# Designing a minibinder for a GTA-gp10 family protein

The target is a GTA-gp10 family protein from the Rhizobium/Agrobacterium group, possibly just one domain of it. The site spans several helices and loops, including stretches near both ends of the chain.

Target sequence: MANPHRGHVPLQAGDREYRISYGINSLCELEEAFGKSIQKIIDEDISDGKDIRMSSVRKIVWAGLIDQDSDMTLKDAGDIADLAGIPACMAAIGKAFALAFPEAKGGRNPRKPRE

Starting binder, 94 residues: SMREVAEELLREFEEGVERGASIEELEEIFERIVKKYGVDRYEVKREEYRGKIYYVFKAAPEEGDVVLLVVDAETMKPRLFQLDMAPFAALAKQ

Structure prediction before any mutation:
């Protein structure tokens, strides 16, 4: 039996394990929720992981949870993030983003222009 | 810089769409710009999300920001994202 999965990362919250992943729609949702560009979210709300506000963590976790479960509300995602705690959330976010937006593997196609 | 790539891509795509450029013409514009700036890792993909079709023009060099130019196939409106992936890589190692 095959059990397909898409670059998702587990997030343990209490006795339950959730899945988070990111994609193009997640970037749209994040920019709407924060009211600013993804570059500014990364620079101002993620940075090096210091002085991260829980309000920011909740939104970022929410965007990852809805990518797996579109019915997830911001309130429920906030409760999940609160239970998981900031360190676990940020580690999962980092891993999930790295899976979602790696370097372009297609650029190693021999048909591409020479370097 | 990838900021220059992003700015030129968005400008040229917006102008191209205003002139009625096809996706194939946008691909040609994309390739010209990434080659102009020496970006050797790029791709174009057609993606579907909740019944909507998007064309994702990705410039993602081994080093530097990832630039995504996303064109909604129905509206032909381009939208640009530029991501510094370094913070995420650092968080993933914790």
């Amino acid at each position: 039996m095959a059990n397909p999965h898409r670059g998702h990362v587990p997030l343990q919250a209490g006795d339950r394990e959730y899945r988070i992943s990111y994609g193009i729609n997640s970037l749209c949702e994040l920019e709407e929720a924060f009211g600013k560009s993804i570059q500014k979210i990364i620079d101002e709300d993620i940075s090096d992981g210091k002085d991260i506000r829980m309000s920011s963590v909740r939104k970022i976790v929410w965007a990852g949870l809805i990518d797996q479960d579109s019915d997830m509300t911001l309130k429920d995602a906030g409760d999940i993030a609160d239970l998981a705690g900031i360190p676990a959330c940020m580690a999962a976010i980092g891993k999930a983003f790295a899976l979602a937006f790696p370097e372009a593997k297609g650029g190693r196609n021999p048909r591409k222009p020479r370097e | 810089s990838m900021r220059e790539v992003a700015e030129e891509l968005l400008r040229e795509f917006e102008e191209g769409v205003e002139r009625g450029a096809s996706i194939e013409e946008l691909e040609e514009i994309f390739e010209r710009i990434v080659k102009k700036y020496g970006v050797d890792r790029y791709e174009v993909k057609r993606e579907e999300y909740r019944g909507k079709i998007y064309y994702v023009f990705k410039a993602a060099p081994e080093e530097g920001d990832v630039v995504l130019l996303v064109v909604d196939a129905e509206t032909m409106k381009p939208r640009l994202f530029q991501l510094d992936m370094a913070p995420f890589a650092a968080l993933a190692k914790q």

Every structure here is a prediction, and each verdict on binding is inferred from those structures, never measured. Each mutant is made from the best design so far, called the reference, and compared with it. Edits always refer to the binder, and target residues are marked as such.

## 1. Positions 68, 84 and 85

What does L68T + D84E + M85W do to the starting design?

The model rates this mutant far less likely to bind and cannot place it reliably. In the reference, L68 on strand 3 touches target F101, and M85 on helix 3 lies against target F97 and F101. A small polar threonine and a bulky tryptophan may both fit these rings poorly, while E84 keeps the negative charge that sits near target D43.

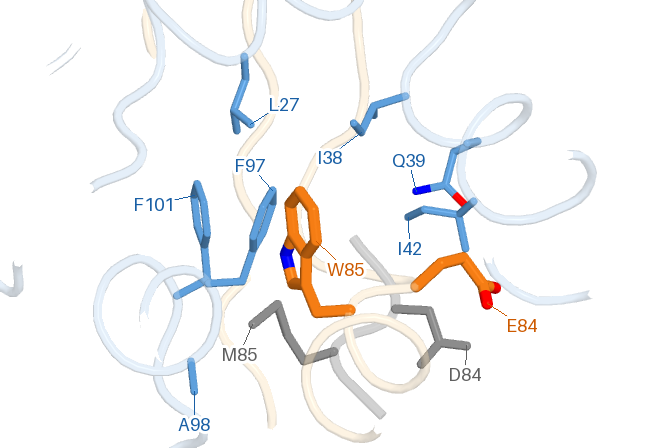
M85W and D84E near target I42, F97 and F101, with old side chains gray, new ones orange and target residues blue. The close-ups each come from a single predicted structure, whose polar contacts are dashed; the discussion ignores those that don't recur across predictions.

## 2. Positions 41, 45 and 60

How does R41K + K45L + A60S fare?

It is more likely to bind, by the model, and becomes the reference. K41 keeps arginine's contact with target A104 but not E103, S60 gives up alanine's backbone hydrogen bond to target A104, and position 45 stays off the interface.

The binder also shifts. Its E62 leaves the like-charged target E103, and its E47 gains a salt bridge to target R6 and a hydrogen bond to the backbone of target I24. This reseating may explain the gain, though no single edit can be credited.

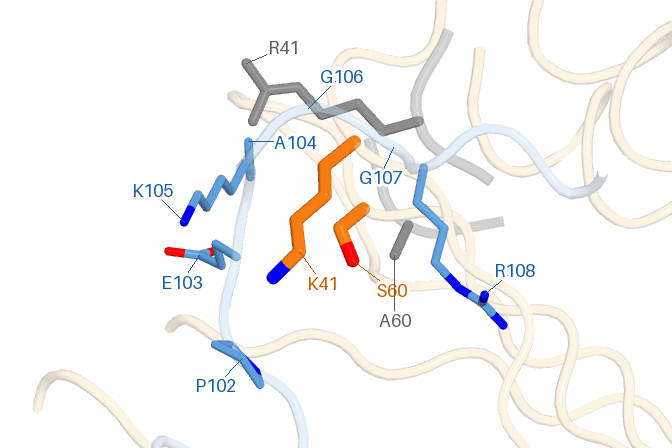
R41K and A60S beside target P102, E103 and A104.

## 3. Positions 50, 65 and 88

What follows from R50T + D65S + F88N?

Binding becomes far less likely in the model. F88 on helix 3 normally nestles among target I42, I46, I93, G94 and F97. Of these, asparagine reaches only I42, and its new hydrogen bond to target D43 probably cannot replace so much nonpolar packing. In the loops, T50 loses arginine's contact with target S70, and position 65 remains peripheral.

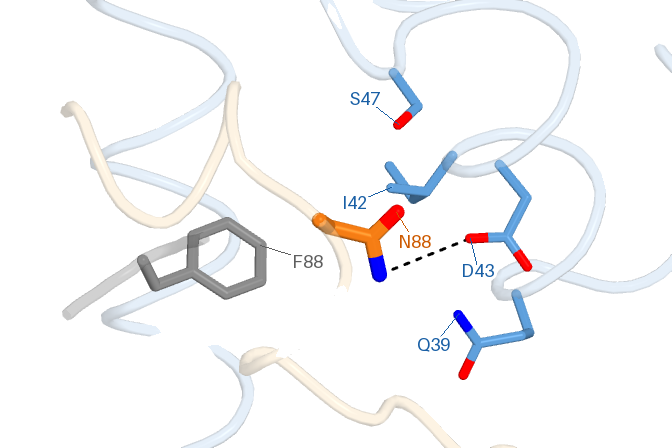
F88N near target Q39, I42, D43 and S47, with the old binder laid onto the new pose.

## 4. Positions 42, 49, 58 and 92

How does Y42H + Y49E + K58D + A92T compare with the reference?

By the model, it is much less likely to bind. Y49 on strand 1 rests against target N25 and D67, and glutamate there puts a like charge near that aspartate. Although E49 finds new backbone hydrogen bonds and D58 pairs with target R108, the binder moves and its E47 loses the salt bridge to target R6. T92 slips off target K95, and H42 makes no lasting contact.

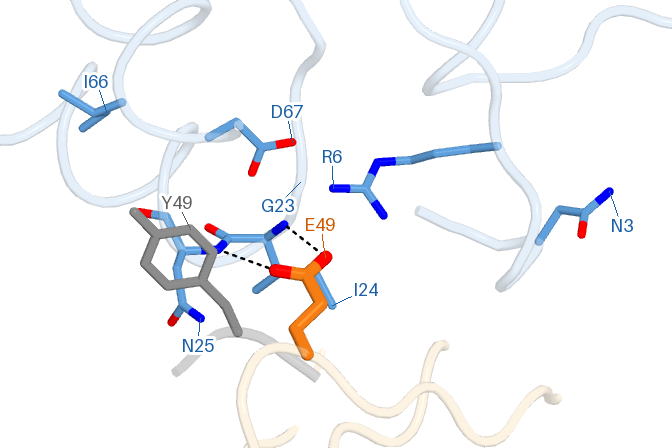
Y49E near target G23, I24, N25, I66 and D67.

## 5. Positions 31, 41, 70 and 92

What is the effect of E31M + K41R + V70K + A92Q?

The modelled likelihood of binding falls sharply. V70 on strand 3 touches target I24, so lysine brings a charge beside a nonpolar side chain. K70 and Q92 gain hydrogen bonds, to target N25 and the backbone of target G94, but binder E47 loses its hold on target I24, which may matter more. R41 adds contact with target P102, while M31 lies outside the interface.

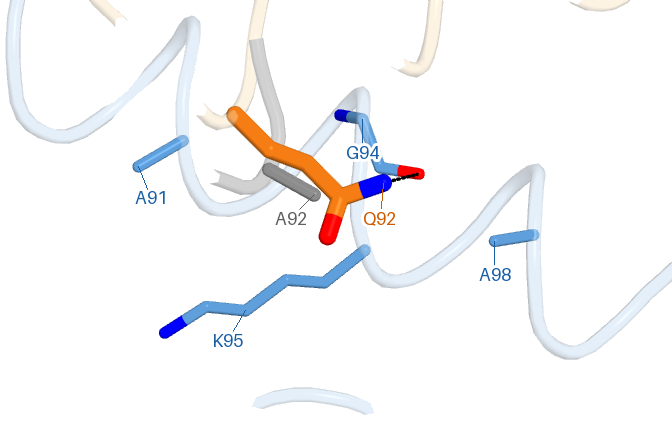
A92Q beside target A91, G94, K95 and A98.

## 6. Positions 28, 42 and 84

Where does E28F + Y42R + D84N leave the design?

It is about as likely to bind as before, by the model, so the reference stays. Positions 28 and 42 have no stable target contact in either design. N84 removes the like charge near target D43 but only grazes that residue and target I42, suggesting that neutralizing this loop position is not enough.

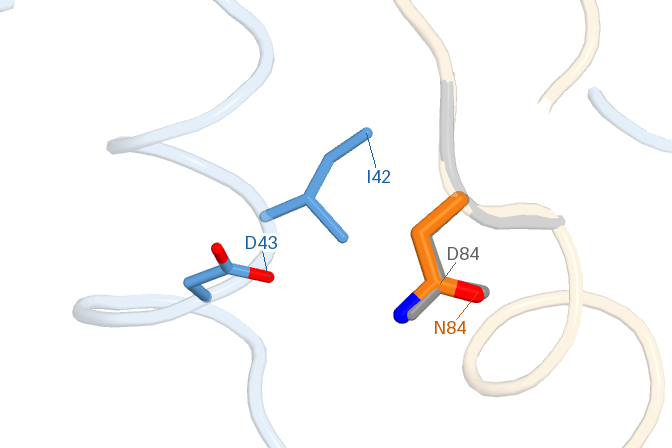
D84N next to target I42 and D43.

## 7. Positions 81, 84 and 88

What happens with F81Q + D84W + F88L?

This mutant is far less likely to bind, by the model, and has no dependable pose. Reference F81 on strand 4 covers target L27, E31 and I38, and F88 sits among the target's nonpolar helix residues. Losing both rings plausibly undermines the interface, though the large W84 could contribute too.

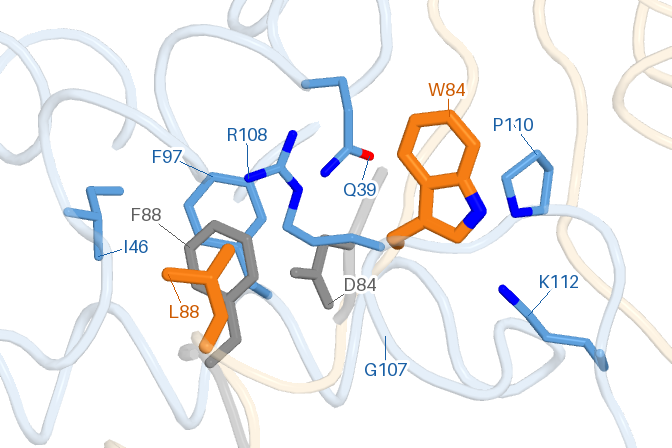
F88L and D84W with target Q39, I46, F97 and R108.

## 8. Positions 24, 28, 49 and 54

How does the model judge E24Q + E28R + Y49H + Y54F?

It finds the mutant less likely to bind. H49 hydrogen-bonds to target N25 but lacks tyrosine's bond to the backbone of target I66, and F54 on strand 2 no longer touches target I24. Binder E47 also loses its salt bridge and backbone bond. The helix 2 edits at 24 and 28 make no lasting contacts, so the tyrosines are the likelier cause.

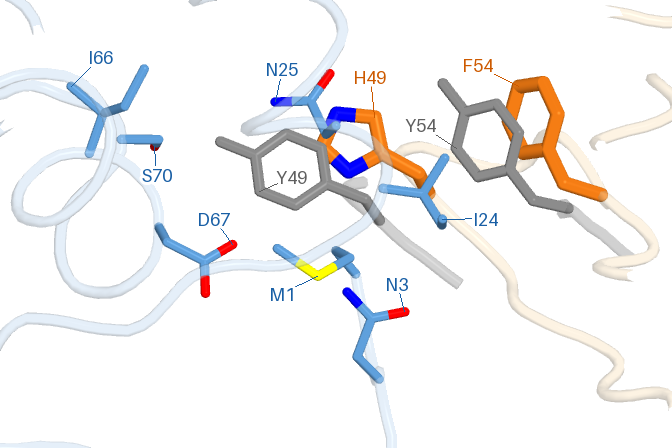
Y49H and Y54F near target I24, N25, I66 and D67.

## 9. Positions 60, 62, 87 and 88

What comes of S60D + E62D + P87D + F88L?

The model makes binding much less likely, and the pose moves. P87 on helix 3 lies against target I42 and S47, whereas aspartate bonds to target Q39 and sits close to the like-charged target D43. L88 reaches target F97 and F101 but abandons target I42, I46 and I93, so being nonpolar may not suffice here. D60 and D62 lose what were only glancing contacts.

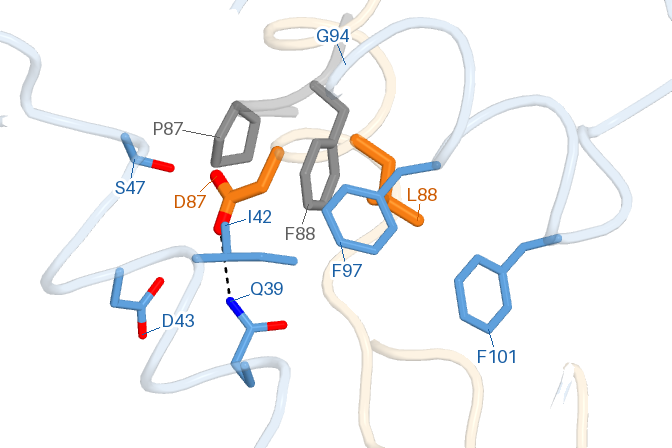
F88L and P87D near target Q39, I42, D43, F97 and F101.

## 10. Positions 47, 83 and 91

What does E47D + L83S + L91A change?

It leaves the design far less likely to bind in the model, with no trustworthy placement. All three side chains shrink. Aspartate may be too short for E47's links to target R6 and I24, serine probably cannot replace L83 against target I38, I42 and F101, and alanine offers target M90 less surface than L91 does.

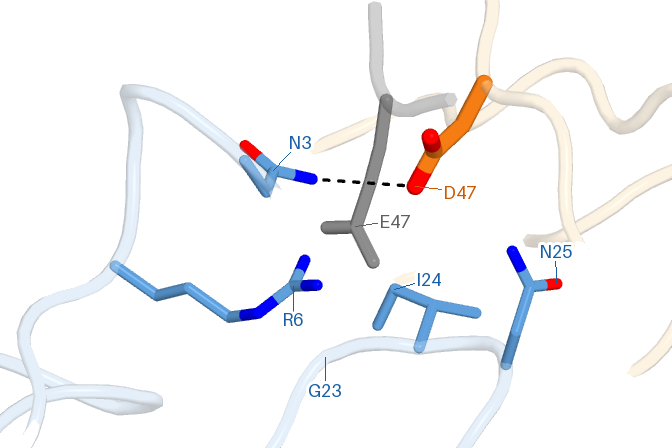
E47D near target R6, G23 and I24.

## 11. Positions 79, 85, 87 and 94

How does R79S + M85Y + P87S + Q94F turn out?

Predicted binding is far less likely, and the pose is uncertain. Serine cannot reproduce the salt bridge from R79 on strand 4 to target E31. Tyrosine may fit less well than flexible M85 against target F97 and F101, and S87 replaces proline's nonpolar ring beside target I42. Q94 only brushes the target in the reference.

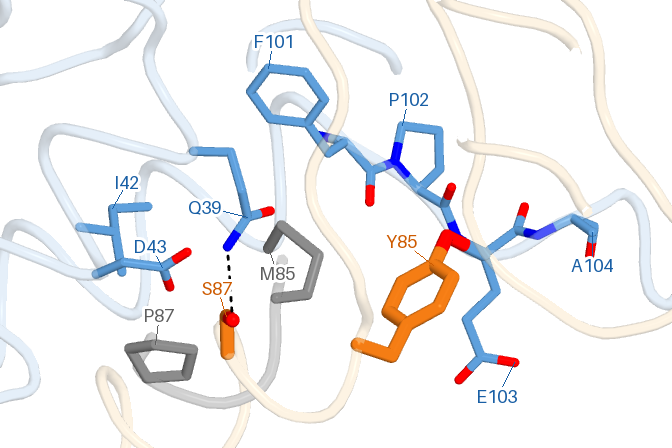
M85Y and P87S near target I42, D43, F101 and E103.

## 12. Positions 47, 68, 79 and 83

What is the result of E47K + L68M + R79I + L83H?

By the model, the mutant is much less likely to bind, and no reliable complex emerges. The edits remove the acid that pairs with target R6 and the base that pairs with target E31, and K47 could repel R6. Both leucines touching target F101 are also replaced, L83 by a more polar ring. Their separate costs are unknown.

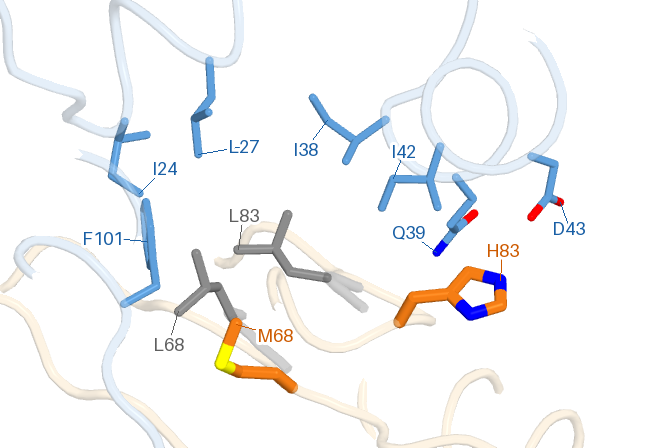
L83H and L68M near target I38, I42 and F101.

## 13. Positions 66, 81 and 92

How does V66I + F81T + A92E perform?

Its modelled chance of binding drops steeply, and its position on the target is unresolved. Threonine probably cannot cover target L27 and I38 as F81 does. E92 puts a longer, charged side chain where alanine sits against target G94 and K95, while V66I is a mild change at a marginal contact.

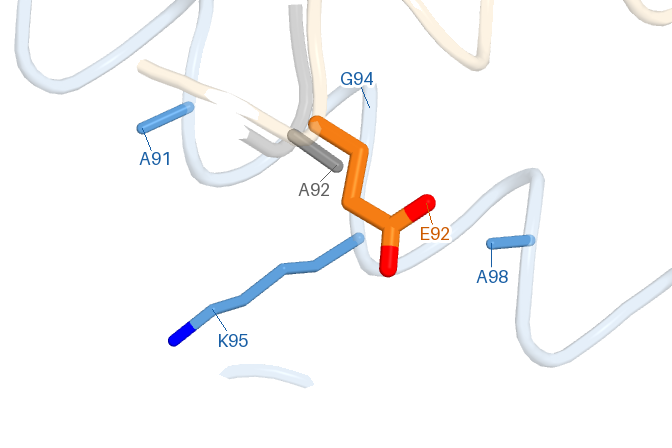
A92E beside target A91, G94, K95 and A98.

## 14. Positions 3, 41, 84 and 89

What does the model make of R3E + K41R + D84P + A89Y?

This mutant is more likely to bind by its estimate and becomes the reference. P84 replaces the charge near target D43 with a ring that rests on target Q39 and I42. Where A89 has no lasting contact, tyrosine reaches target A98 and E103 and hydrogen-bonds to the backbone of target F101 and E103. R41 also bonds to that E103 backbone, and E3 stays off the interface.

Since mutant 6 neutralizes position 84 without benefit, the added contacts are a plausible explanation, though no edit is tested alone.

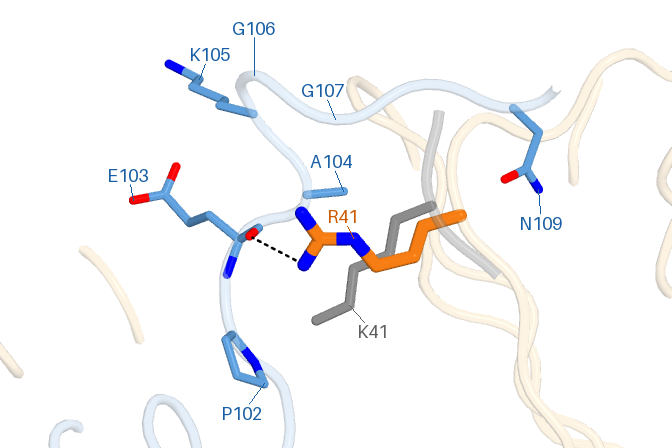
K41R beside target E103, A104 and K105.

## 15. Positions 47, 48 and 56

What follows from E47F + E48M + V56N?

The design becomes far less likely to bind, according to the model. F47 still touches target I24 but cannot form glutamate's salt bridge or side-chain hydrogen bond. N56 sets a polar amide against the same isoleucine in place of valine, and M48 loses a faint contact with target N3. Binder Y49, R50 and Y54 also lose contacts, suggesting that this whole edge loosens.

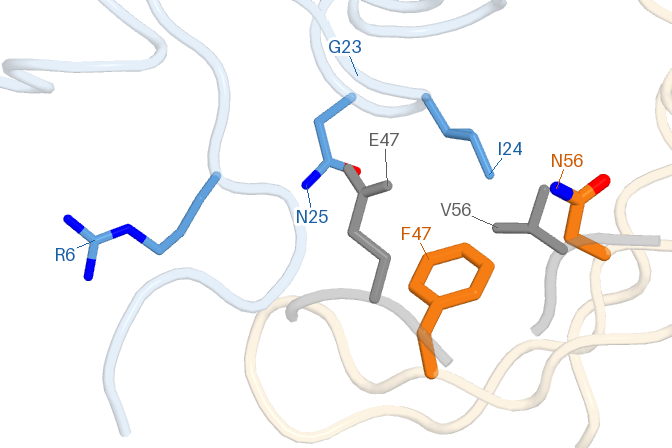
E47F and V56N near target R6, G23, I24 and N25.

## 16. Positions 58, 70 and 81

How does K58A + V70S + F81Y compare?

The model considers it much less likely to bind. K58 on strand 2 touches target F101 and bonds to the backbone of target A100, and alanine does neither. S70 still meets target I24, though with less nonpolar surface. Y81 keeps phenylalanine's contacts, so the other two edits are easier to blame, but its hydroxyl may carry a cost.

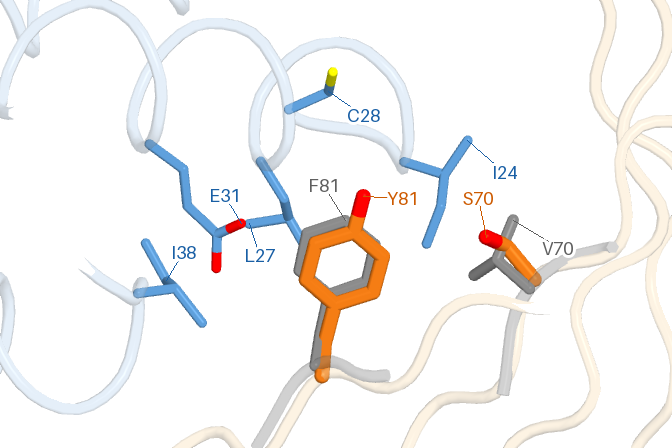
F81Y and V70S near target I24, L27, E31 and I38.

## 17. Positions 40, 47, 81 and 82

What happens with D40S + E47M + F81Y + Q82Y?

Binding is far less likely, by the model, and the binder shifts. M47 retains contact with target I24 but loses glutamate's polar links, and S40 loses the backbone pairing with target N109. Y81 and Y82 keep their predecessors' partners, target Q39 in the case of Y82, which points toward positions 40 and 47 as the likelier causes.

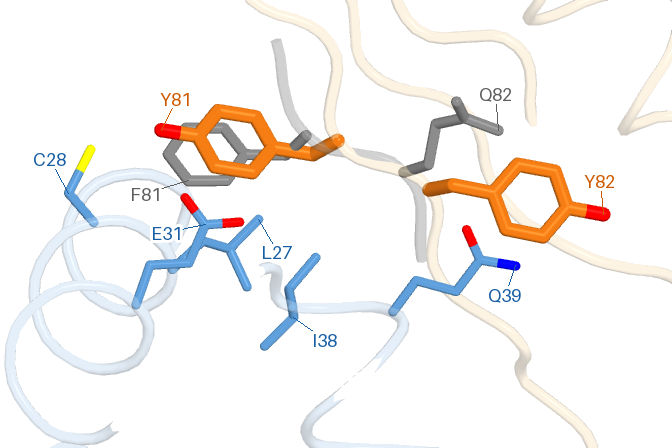
F81Y and Q82Y near target L27, E31, I38 and Q39.

## What this target wants from a binder

The best design is mutant 14, which the model places confidently and rates far more likely to bind than the start. It carries R3E + K45L + A60S + D84P + A89Y, with position 41 restored to arginine.

Final binder: SMEEVAEELLREFEEGVERGASIEELEEIFERIVKKYGVDRYEVLREEYRGKIYYVFKASPEEGDVVLLVVDAETMKPRLFQLPMAPFYALAKQ

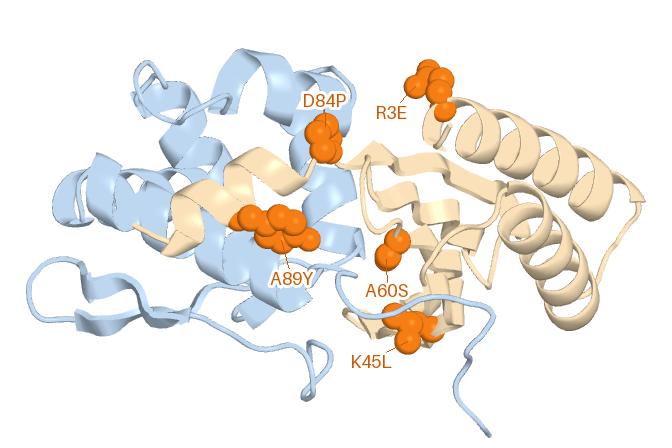
The final complex, with the target pale blue, the binder pale orange and side chains that differ from the start as orange spheres.

The predictions favor a nonpolar center: binder F81, L83, M85 and F88 against target L27, I38, I42, I46, F97 and F101, supported by binder L68 and P87. Around target I24, they favor valines at binder positions 56 and 70, with Y49 and Y54 nearby.

At the edges, they favor glutamate at binder position 47 for target R6 and the I24 backbone, arginine at 79 for target E31, and lysine at 58 for the target A100 backbone. Binder R41, P84 and Y89 add contacts as a group, and small A92 suits the spot beside target K95.

The predictions discourage shrinking the central side chains or making them polar, replacing binder E47, and adding acids near target D43 or D67. New hydrogen bonds do not appear to make up for lost anchors. Because every mutant combines several edits, these preferences are inferences from recurring patterns.